The target is the intradiol ring-cleavage dioxygenases domain-containing protein from Veronia.

Target sequence: MKRRIFLGALGVMSLPVIWASTRKSLTPQQAEGPFYPSGNIPENSNLILNNENIMGEEMQLTGAVSDTFGRPLSNARVEIWQCDAQGIYNHQRQPGNEQFDPSFSGAGSCLTDDSGKFRFDTIYPYPYPGRPPHIHVKIWSQGKERLTTQLYLPVKSVEHFDTKPRLRLSVEKIDEKRWTSRFDFVV

Starting binder sequence: MKYEIKYFKFRGRLIAVVIAKDKPENKKKIEKYFEDYFKKKGYVLIDEGEEVGEYLTLTRVYSK

Folding the sequences together gives this model.
């Protein structure tokens, strides 16, 4: 006879509270900003077009997409866009856009796998004045936009920084020029 | 509305950072006010952020 089964039966009578506590809060929305790409974002998760000439520090971005019950969203489209290491977006309305780093795509997308996971190879976005360094994200599932938001990297210099802890990337520096980062979305 | 504007020179560009706080229902009025103000000065909006609680806080970044 398993004592765990007996104890589990007693514990099960009180576990309805545990089920209520497992529901996850939705990832907060943020403004799209003015530089969402006007054309199609290519289905390419490697934003570094030329490793030898790329400006800035390389950063891998990984994570997962799930619903409020923790169920993975497979085949969801995750789009990112960001400035280059000069603080310039690859967008025709960006002042100084002719100087955008030609080794960097500035935007990319991928589909989540069966576990809801995604990965991008990108760069650490430059911390221009006024905002923390950040990456824009849009997520689509079944042809519908599920989320538009921004992910924030650790700040070093912005006086009037928006401190939304639920949108901070978890980051780790691997060496002098490479970072890893992680964020899990709930949509 | 309470607001402040800070100006920076960054890589040969001028950047204006606005942080404005007001009631949430005034969001569009704030956006229009600063868009009109900076458009006349030749600035273009390059970034925006917001935080909504009891008050709305808007961050708007302009450059030329």
């Amino acid at each position: 006879m398993k004592r765990r089964i007996f104890l589990g039966a007693l514990g099960v009578m009180s576990l309805p509270v545990i089920w209520a506590s497992t529901r996850k809060s939705l990832t907060p929305q943020q403004a799209e900003g003015p530089f969402y790409p006007s054309g199609n974002i290519p289905e390419n998760s490697n934003l570094i077009l030329n490793n030898e000439n790329i400006m800035g520090e390389e950063m891998q971005l990984t994570g997962a997409v799930s619903d409020t019950f923790g169920r993975p969203l497979s085949n969801a489209r995750v789009e990112i866009w960001q400035c280059d290491a000069q603080g310039i977006y690859n967008h025709q309305r960006q002042p100084g856009n002719e100087q955008f780093d030609p080794s960097f795509s500035g935007a990319g997308s991928c589909l989540t796998d069966d576990s809801g996971k995604f990965r991008f190879d990108t760069i650490y976005p430059y911390p221009y004045p006024g905002r923390p360094p950040h990456i824009h994200v849009k997520i689509w599932s079944q042809g519908k936009e599920r989320l538009t938001t921004q992910l924030y990297l650790p700040v070093k210099s912005v006086e009037h920084f928006d401190t939304k802890p639920r949108l901070r990337l978890s980051v780790e520096k691997i060496d002098e020029k490479r970072w890893t980062s992680r964020f899990d979305f709930v949509v | 509305m309470k607001y402040e504007i800070k100006y920076f020179k960054f890589r040969g560009r001028l950047i204006a950072v606005v942080i404005a706080k007001d009631k949430p229902e005034n969001k569009k009025k704030i956006e229009k006010y600063f868009e009109d103000y900076f458009k006349k000065k030749g600035y273009v909006l390059i970034d925006e952020g917001e935080e909504v609680g009891e008050y709305l806080t808007l961050t708007r970044v302009y450059s030329k």

All structures and outcomes described here were computed with a structural model, and none was verified by measurement.

I'd call the first mutation, R13T, a loser for predicted binding. Arg13, on the binder's second strand, had hydrogen-bonded to the backbone of the target's Pro95. Threonine is probably too short to reach that far, and the mutant could not be placed reliably on the target. The starting sequence remained the working design.

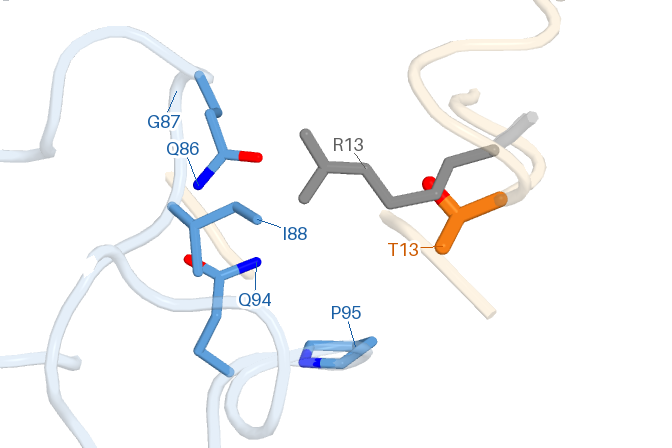
R13T beside target Gln86, Ile88 and Pro95, with the old side chain in gray, the new one in orange and target residues in blue. Here and below, any dashes link polar atoms that lie close in one sampled model; a bond that most other predictions lack is treated as absent in the text.

V17Y and D47Y, placed together in the working design, shifted predicted binding very unfavorably. Val17 had rested against the target's Gly130. Asp47, on the third strand, had hydrogen-bonded to target Tyr128 and His134 and formed a salt bridge with Arg131. Tyrosine adds bulk at both positions and removes the charge at 47, so either mutation could explain why no convincing complex emerged. Both were dropped.

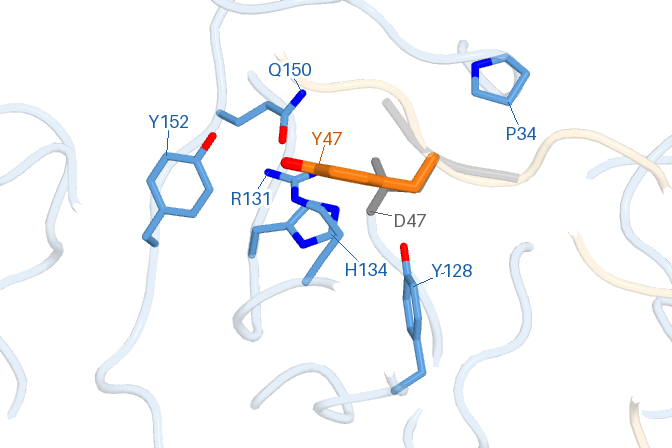
D47Y, overlaid on the earlier design's pose, near target Tyr128, Arg131 and His134.

So here's the deal with the E48M, T57N mutant: it was predicted to bind better. Like the glutamate, Met48 lay against target Ala31 and Gly33 and made backbone hydrogen bonds to Arg131 and Gln150, though it gave up the bond to Gly33's backbone. An uncharged, greasy side chain may suit that small nonpolar patch. Position 57 made no lasting contact before or after, but the credit could not be divided. This mutant became the working design.

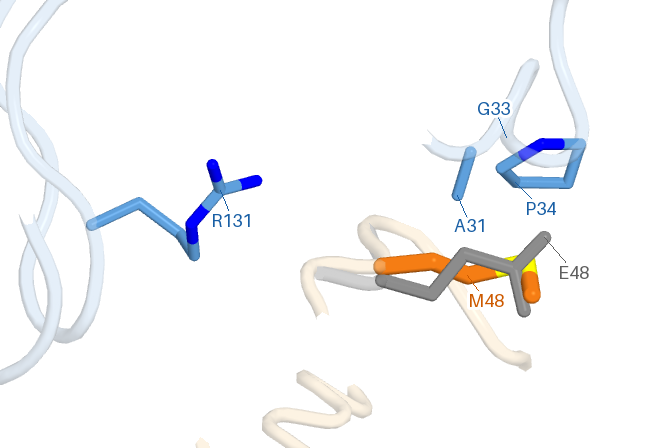
E48M with target Ala31, Gly33, Pro34 and Arg131.

Predicted binding strength for the I15K mutant seemed far lower than for the working design. Ile15, on the second strand, had only grazed target Pro129, and the lysine only grazed Tyr128. Elsewhere, binder Ile19 came away from Phe161, and binder Val61 from Arg131. Perhaps replacing a strand-friendly hydrophobic residue with a charged one disturbed how the sheet sat. Ile15 stayed.

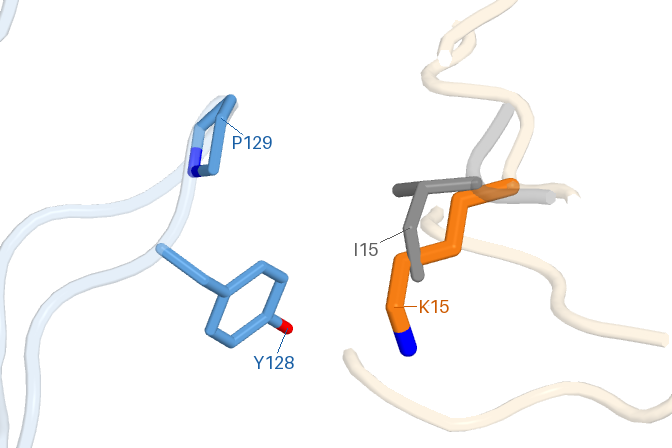
I15K next to target Tyr128 and Pro129.

I'd call D47A with M48E a heavy loser in the predictions. The mutant had no dependable bound arrangement. Alanine cannot supply Asp47's hydrogen bonds or salt bridge, while position 48 merely returned to a residue that had docked in the starting design. That makes the missing aspartate the likelier cause, although it was not tested alone. Neither mutation was kept.

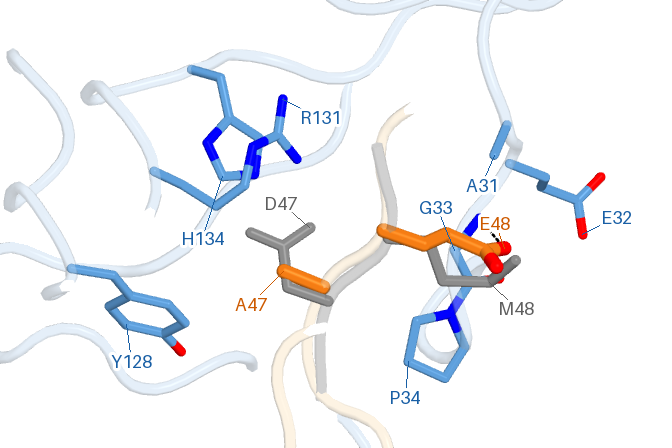
D47A and M48E among target Ala31, Gly33, Tyr128, Arg131 and His134.

K6W and L45H, introduced into the working design, moved computed binding sharply in the unfavorable direction. Lys6, on the first strand, had no persistent target contact at this stage, and Leu45, on the third, just brushed target Pro34 and Phe35. The model could not settle on a placement for the mutant, which such light contacts do not explain. The pair was discarded.

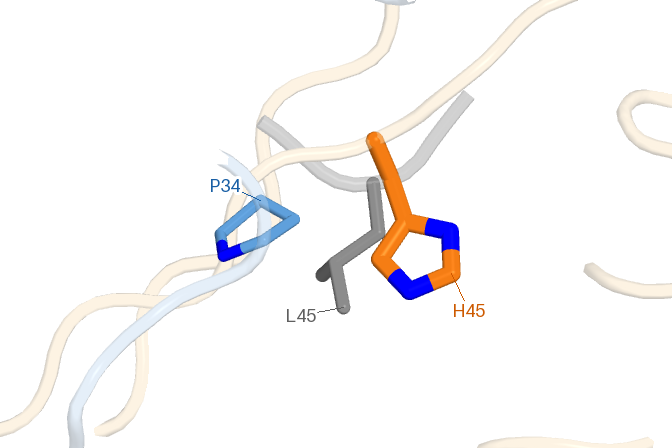
L45H, overlaid on the earlier design's pose, beside target Pro34.

The story with the K6Y, F8M mutant was that it bound much worse in the model. Phe8, on the first strand, had packed against target Pro129, and aromatic rings stack well on proline. Methionine lacks that flat face, which may be why the docking became uncertain, but the tyrosine at position 6 could also have been responsible. The working design was unchanged.

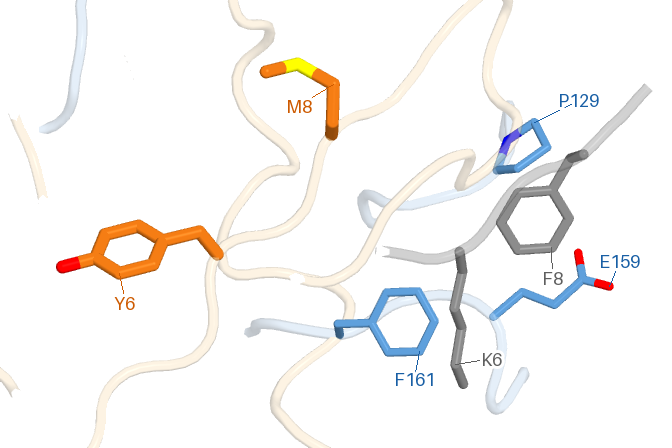
K6Y and F8M, overlaid on the earlier design's pose, near target Pro129, Glu159 and Phe161.

Binding strength for the M48Q mutant was predicted to be lower than for the working design. Glutamine kept the packing on target Ala31 and Gly33 and the backbone bonds to Arg131 and Gln150. With the same contacts and a similar length, polarity is the plausible difference: an amide is costlier to bury than methionine's thioether. Met48 was retained.

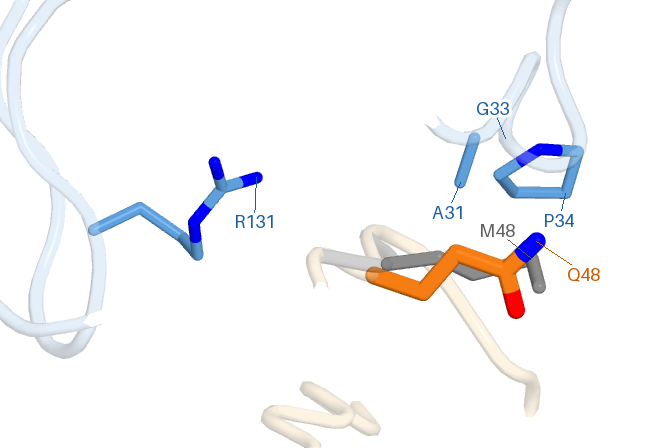
M48Q with target Ala31, Gly33, Pro34 and Arg131.

I'd count I19L as a loss for modelled binding. Ile19, on the second strand, had packed against target Phe161, whereas leucine made no steady contact. A new hydrogen bond from binder Glu51 to target Thr163 did not compensate. The two side chains are isomers, so the position of the branch probably mattered, and isoleucine stayed.

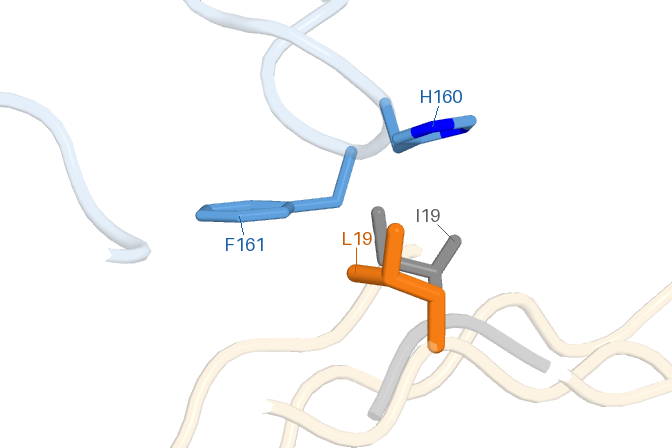
I19L near target His160 and Phe161.

G49A, placed in the working design, shifted predicted binding very favorably. Gly49, on the third strand, had only skimmed target Gln30, Arg131 and Asp162, but alanine packed against Phe161 and Asp162. Its methyl group likely filled a small gap, and it may also have stiffened the strand.

The rest of the interface adjusted too. Binder Phe8 gained contact with Gly130, and Arg13 bonded to the backbone of Gln86 and lay against Ile88. In exchange, Ile46 left Pro95, and Arg131 lost its packing with Asp47 and its bond to the backbone of Met48. This mutant became the working design.

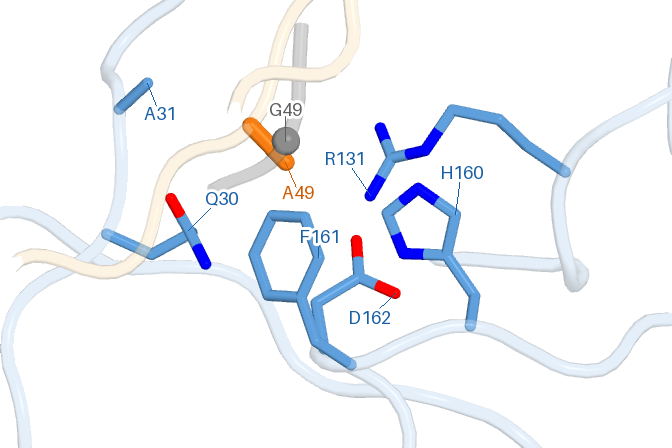
G49A among target Gln30, Arg131, Phe161 and Asp162.

As for the E51L, L58M mutant, it was predicted to bind worse. Glu51 had packed on target Phe161 and formed a salt bridge with Lys164. Leucine touched Asp162 and Lys164 but could not pair with a charge. Met58 lost the leucine's faint contact with Phe161, and binder Arg13 swung from Gln86 back to Pro95. The missing salt bridge is a reasonable suspect, though the mutations were not separated. Neither was carried forward.

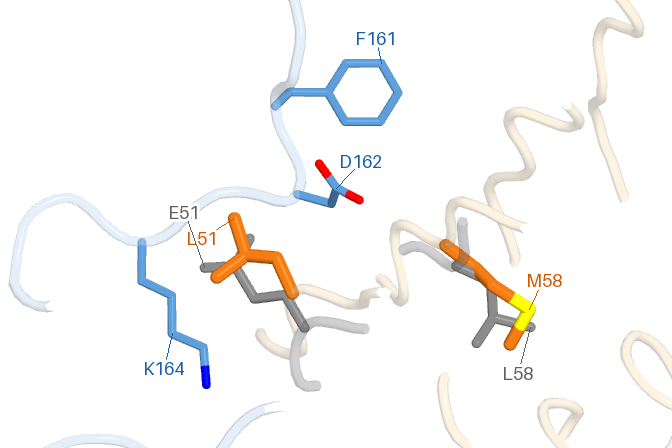
E51L and L58M near target Phe161, Asp162 and Lys164.

Computed binding strength for the A49V, E50L mutant seemed far below that of the working design. Valine met target Arg131 instead of Phe161 and Asp162. The backbone of position 50 lost its hydrogen bond to Gln30, which the leucine scarcely touched. Since leucine has the same backbone groups as glutamate, the strand had probably shifted, perhaps because valine overfilled alanine's space. Both mutations were dropped.

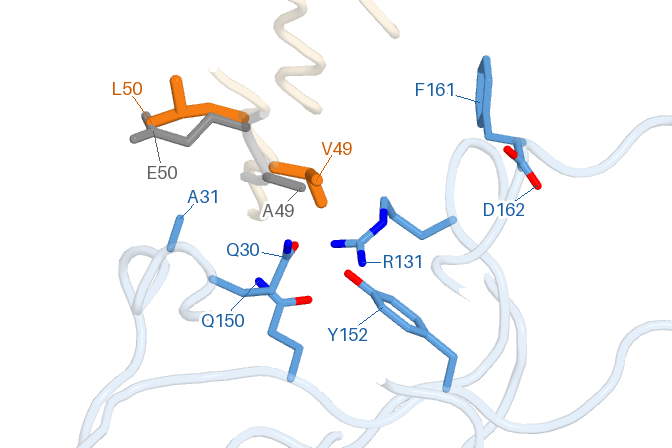
A49V and E50L with target Gln30, Arg131, Phe161 and Asp162.

I'd call F8I a big loser for predicted binding. Phenylalanine had covered target Pro129 and Gly130, while isoleucine reached only Pro129. Binder Ile15 also lost Tyr128, Val44 lost Pro95, and Arg13 lost its bond to Gln86, despite regained packing at Ile46 and Asp47. This single mutation suggested that the broad ring mattered beyond its hydrophobicity. Phe8 stayed.

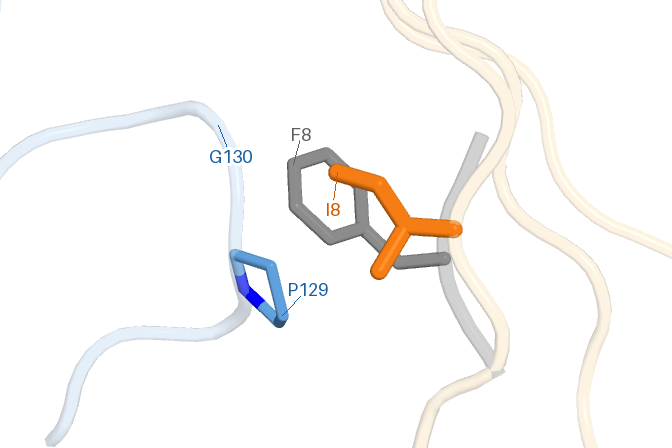
F8I beside target Pro129 and Gly130.

A49I and E51Q, added to the working design, shifted modelled binding strongly for the worse. Ile49 touched target Gln30, Arg131, Tyr152 and Phe161 but no longer Asp162. Gln51 lay against Lys164 without a salt bridge and left Phe161. Farther off, binder Phe10 lost Tyr128 and Leu45 lost Pro34. A bigger side chain can touch more neighbors while fitting less well, though the lost charge could also account for the result. The pair was not kept.

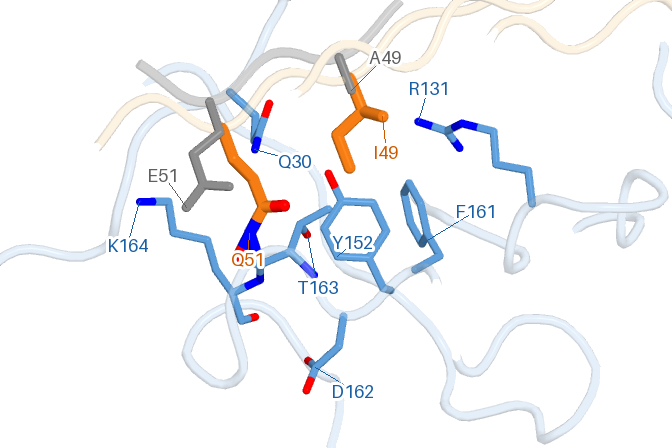
A49I and E51Q among target Gln30, Arg131, Tyr152, Phe161 and Lys164.

Here's how the E50M, V61D mutant fared: it was predicted to bind much worse. Glu50 had bonded to target Gln30 through its backbone, and Val61, on the fourth strand, had packed against Tyr128 and Arg131. No trustworthy complex was found. Aspartate at 61 would put a charge into a packed spot and is a poor strand former, but Met50 could not be ruled out. Neither was adopted.

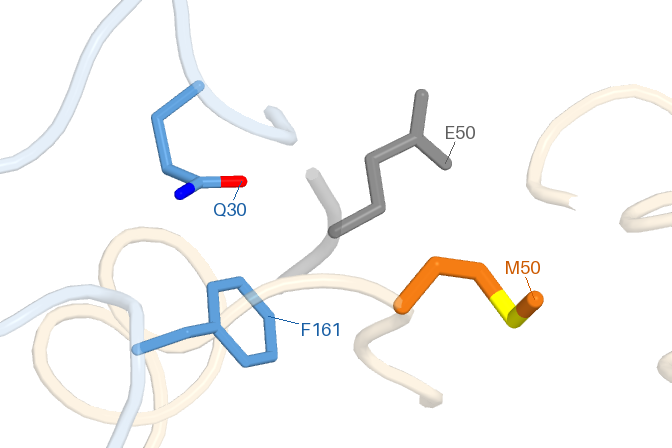
E50M, overlaid on the earlier design's pose, near target Gln30 and Phe161.

The best design overall carried E48M, T57N and G49A, and was predicted to bind far better than the start, with a confidently modelled interface.

Final binder sequence: MKYEIKYFKFRGRLIAVVIAKDKPENKKKIEKYFEDYFKKKGYVLIDMAEEVGEYLNLTRVYSK

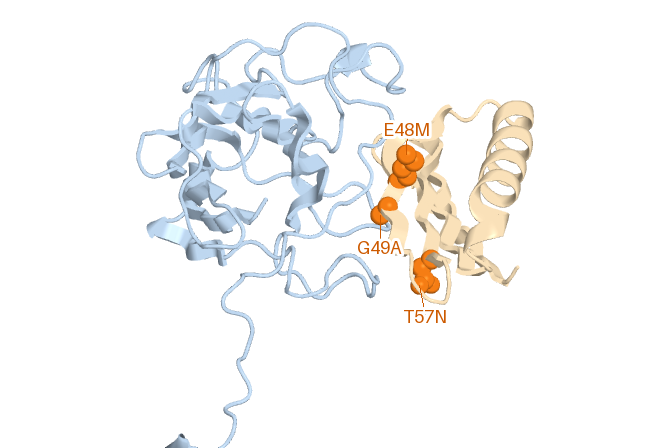
The whole final complex, with the target in pale blue, the binder in pale orange and the side chains that differ from the start as orange spheres.

The predictions favor a binder whose third strand carries the center of the interface. They favor aspartate at 47, which in the final model hydrogen-bonded to target Tyr89, Tyr128, His134 and His136 and paired with Arg131. Next come nonpolar methionine at 48 over Ala31 and Gly33, small alanine at 49 against Phe161 and Asp162, and probably an acid at 51 facing Lys164. Around that strand, they favor an aromatic ring at 8 over Pro129 and Gly130, a long arginine at 13 reaching Gln86, and branched hydrophobic residues at 15, 19 and 61.

They disfavor shortening Arg13, removing Phe8's ring, swapping Ile19 for leucine, making position 48 polar or charging position 15. On the less certain evidence of paired mutations, it also seems best to avoid losing the acids at 47 and 51, enlarging 49 beyond alanine, or putting an aromatic residue at 6 or a charge at 61.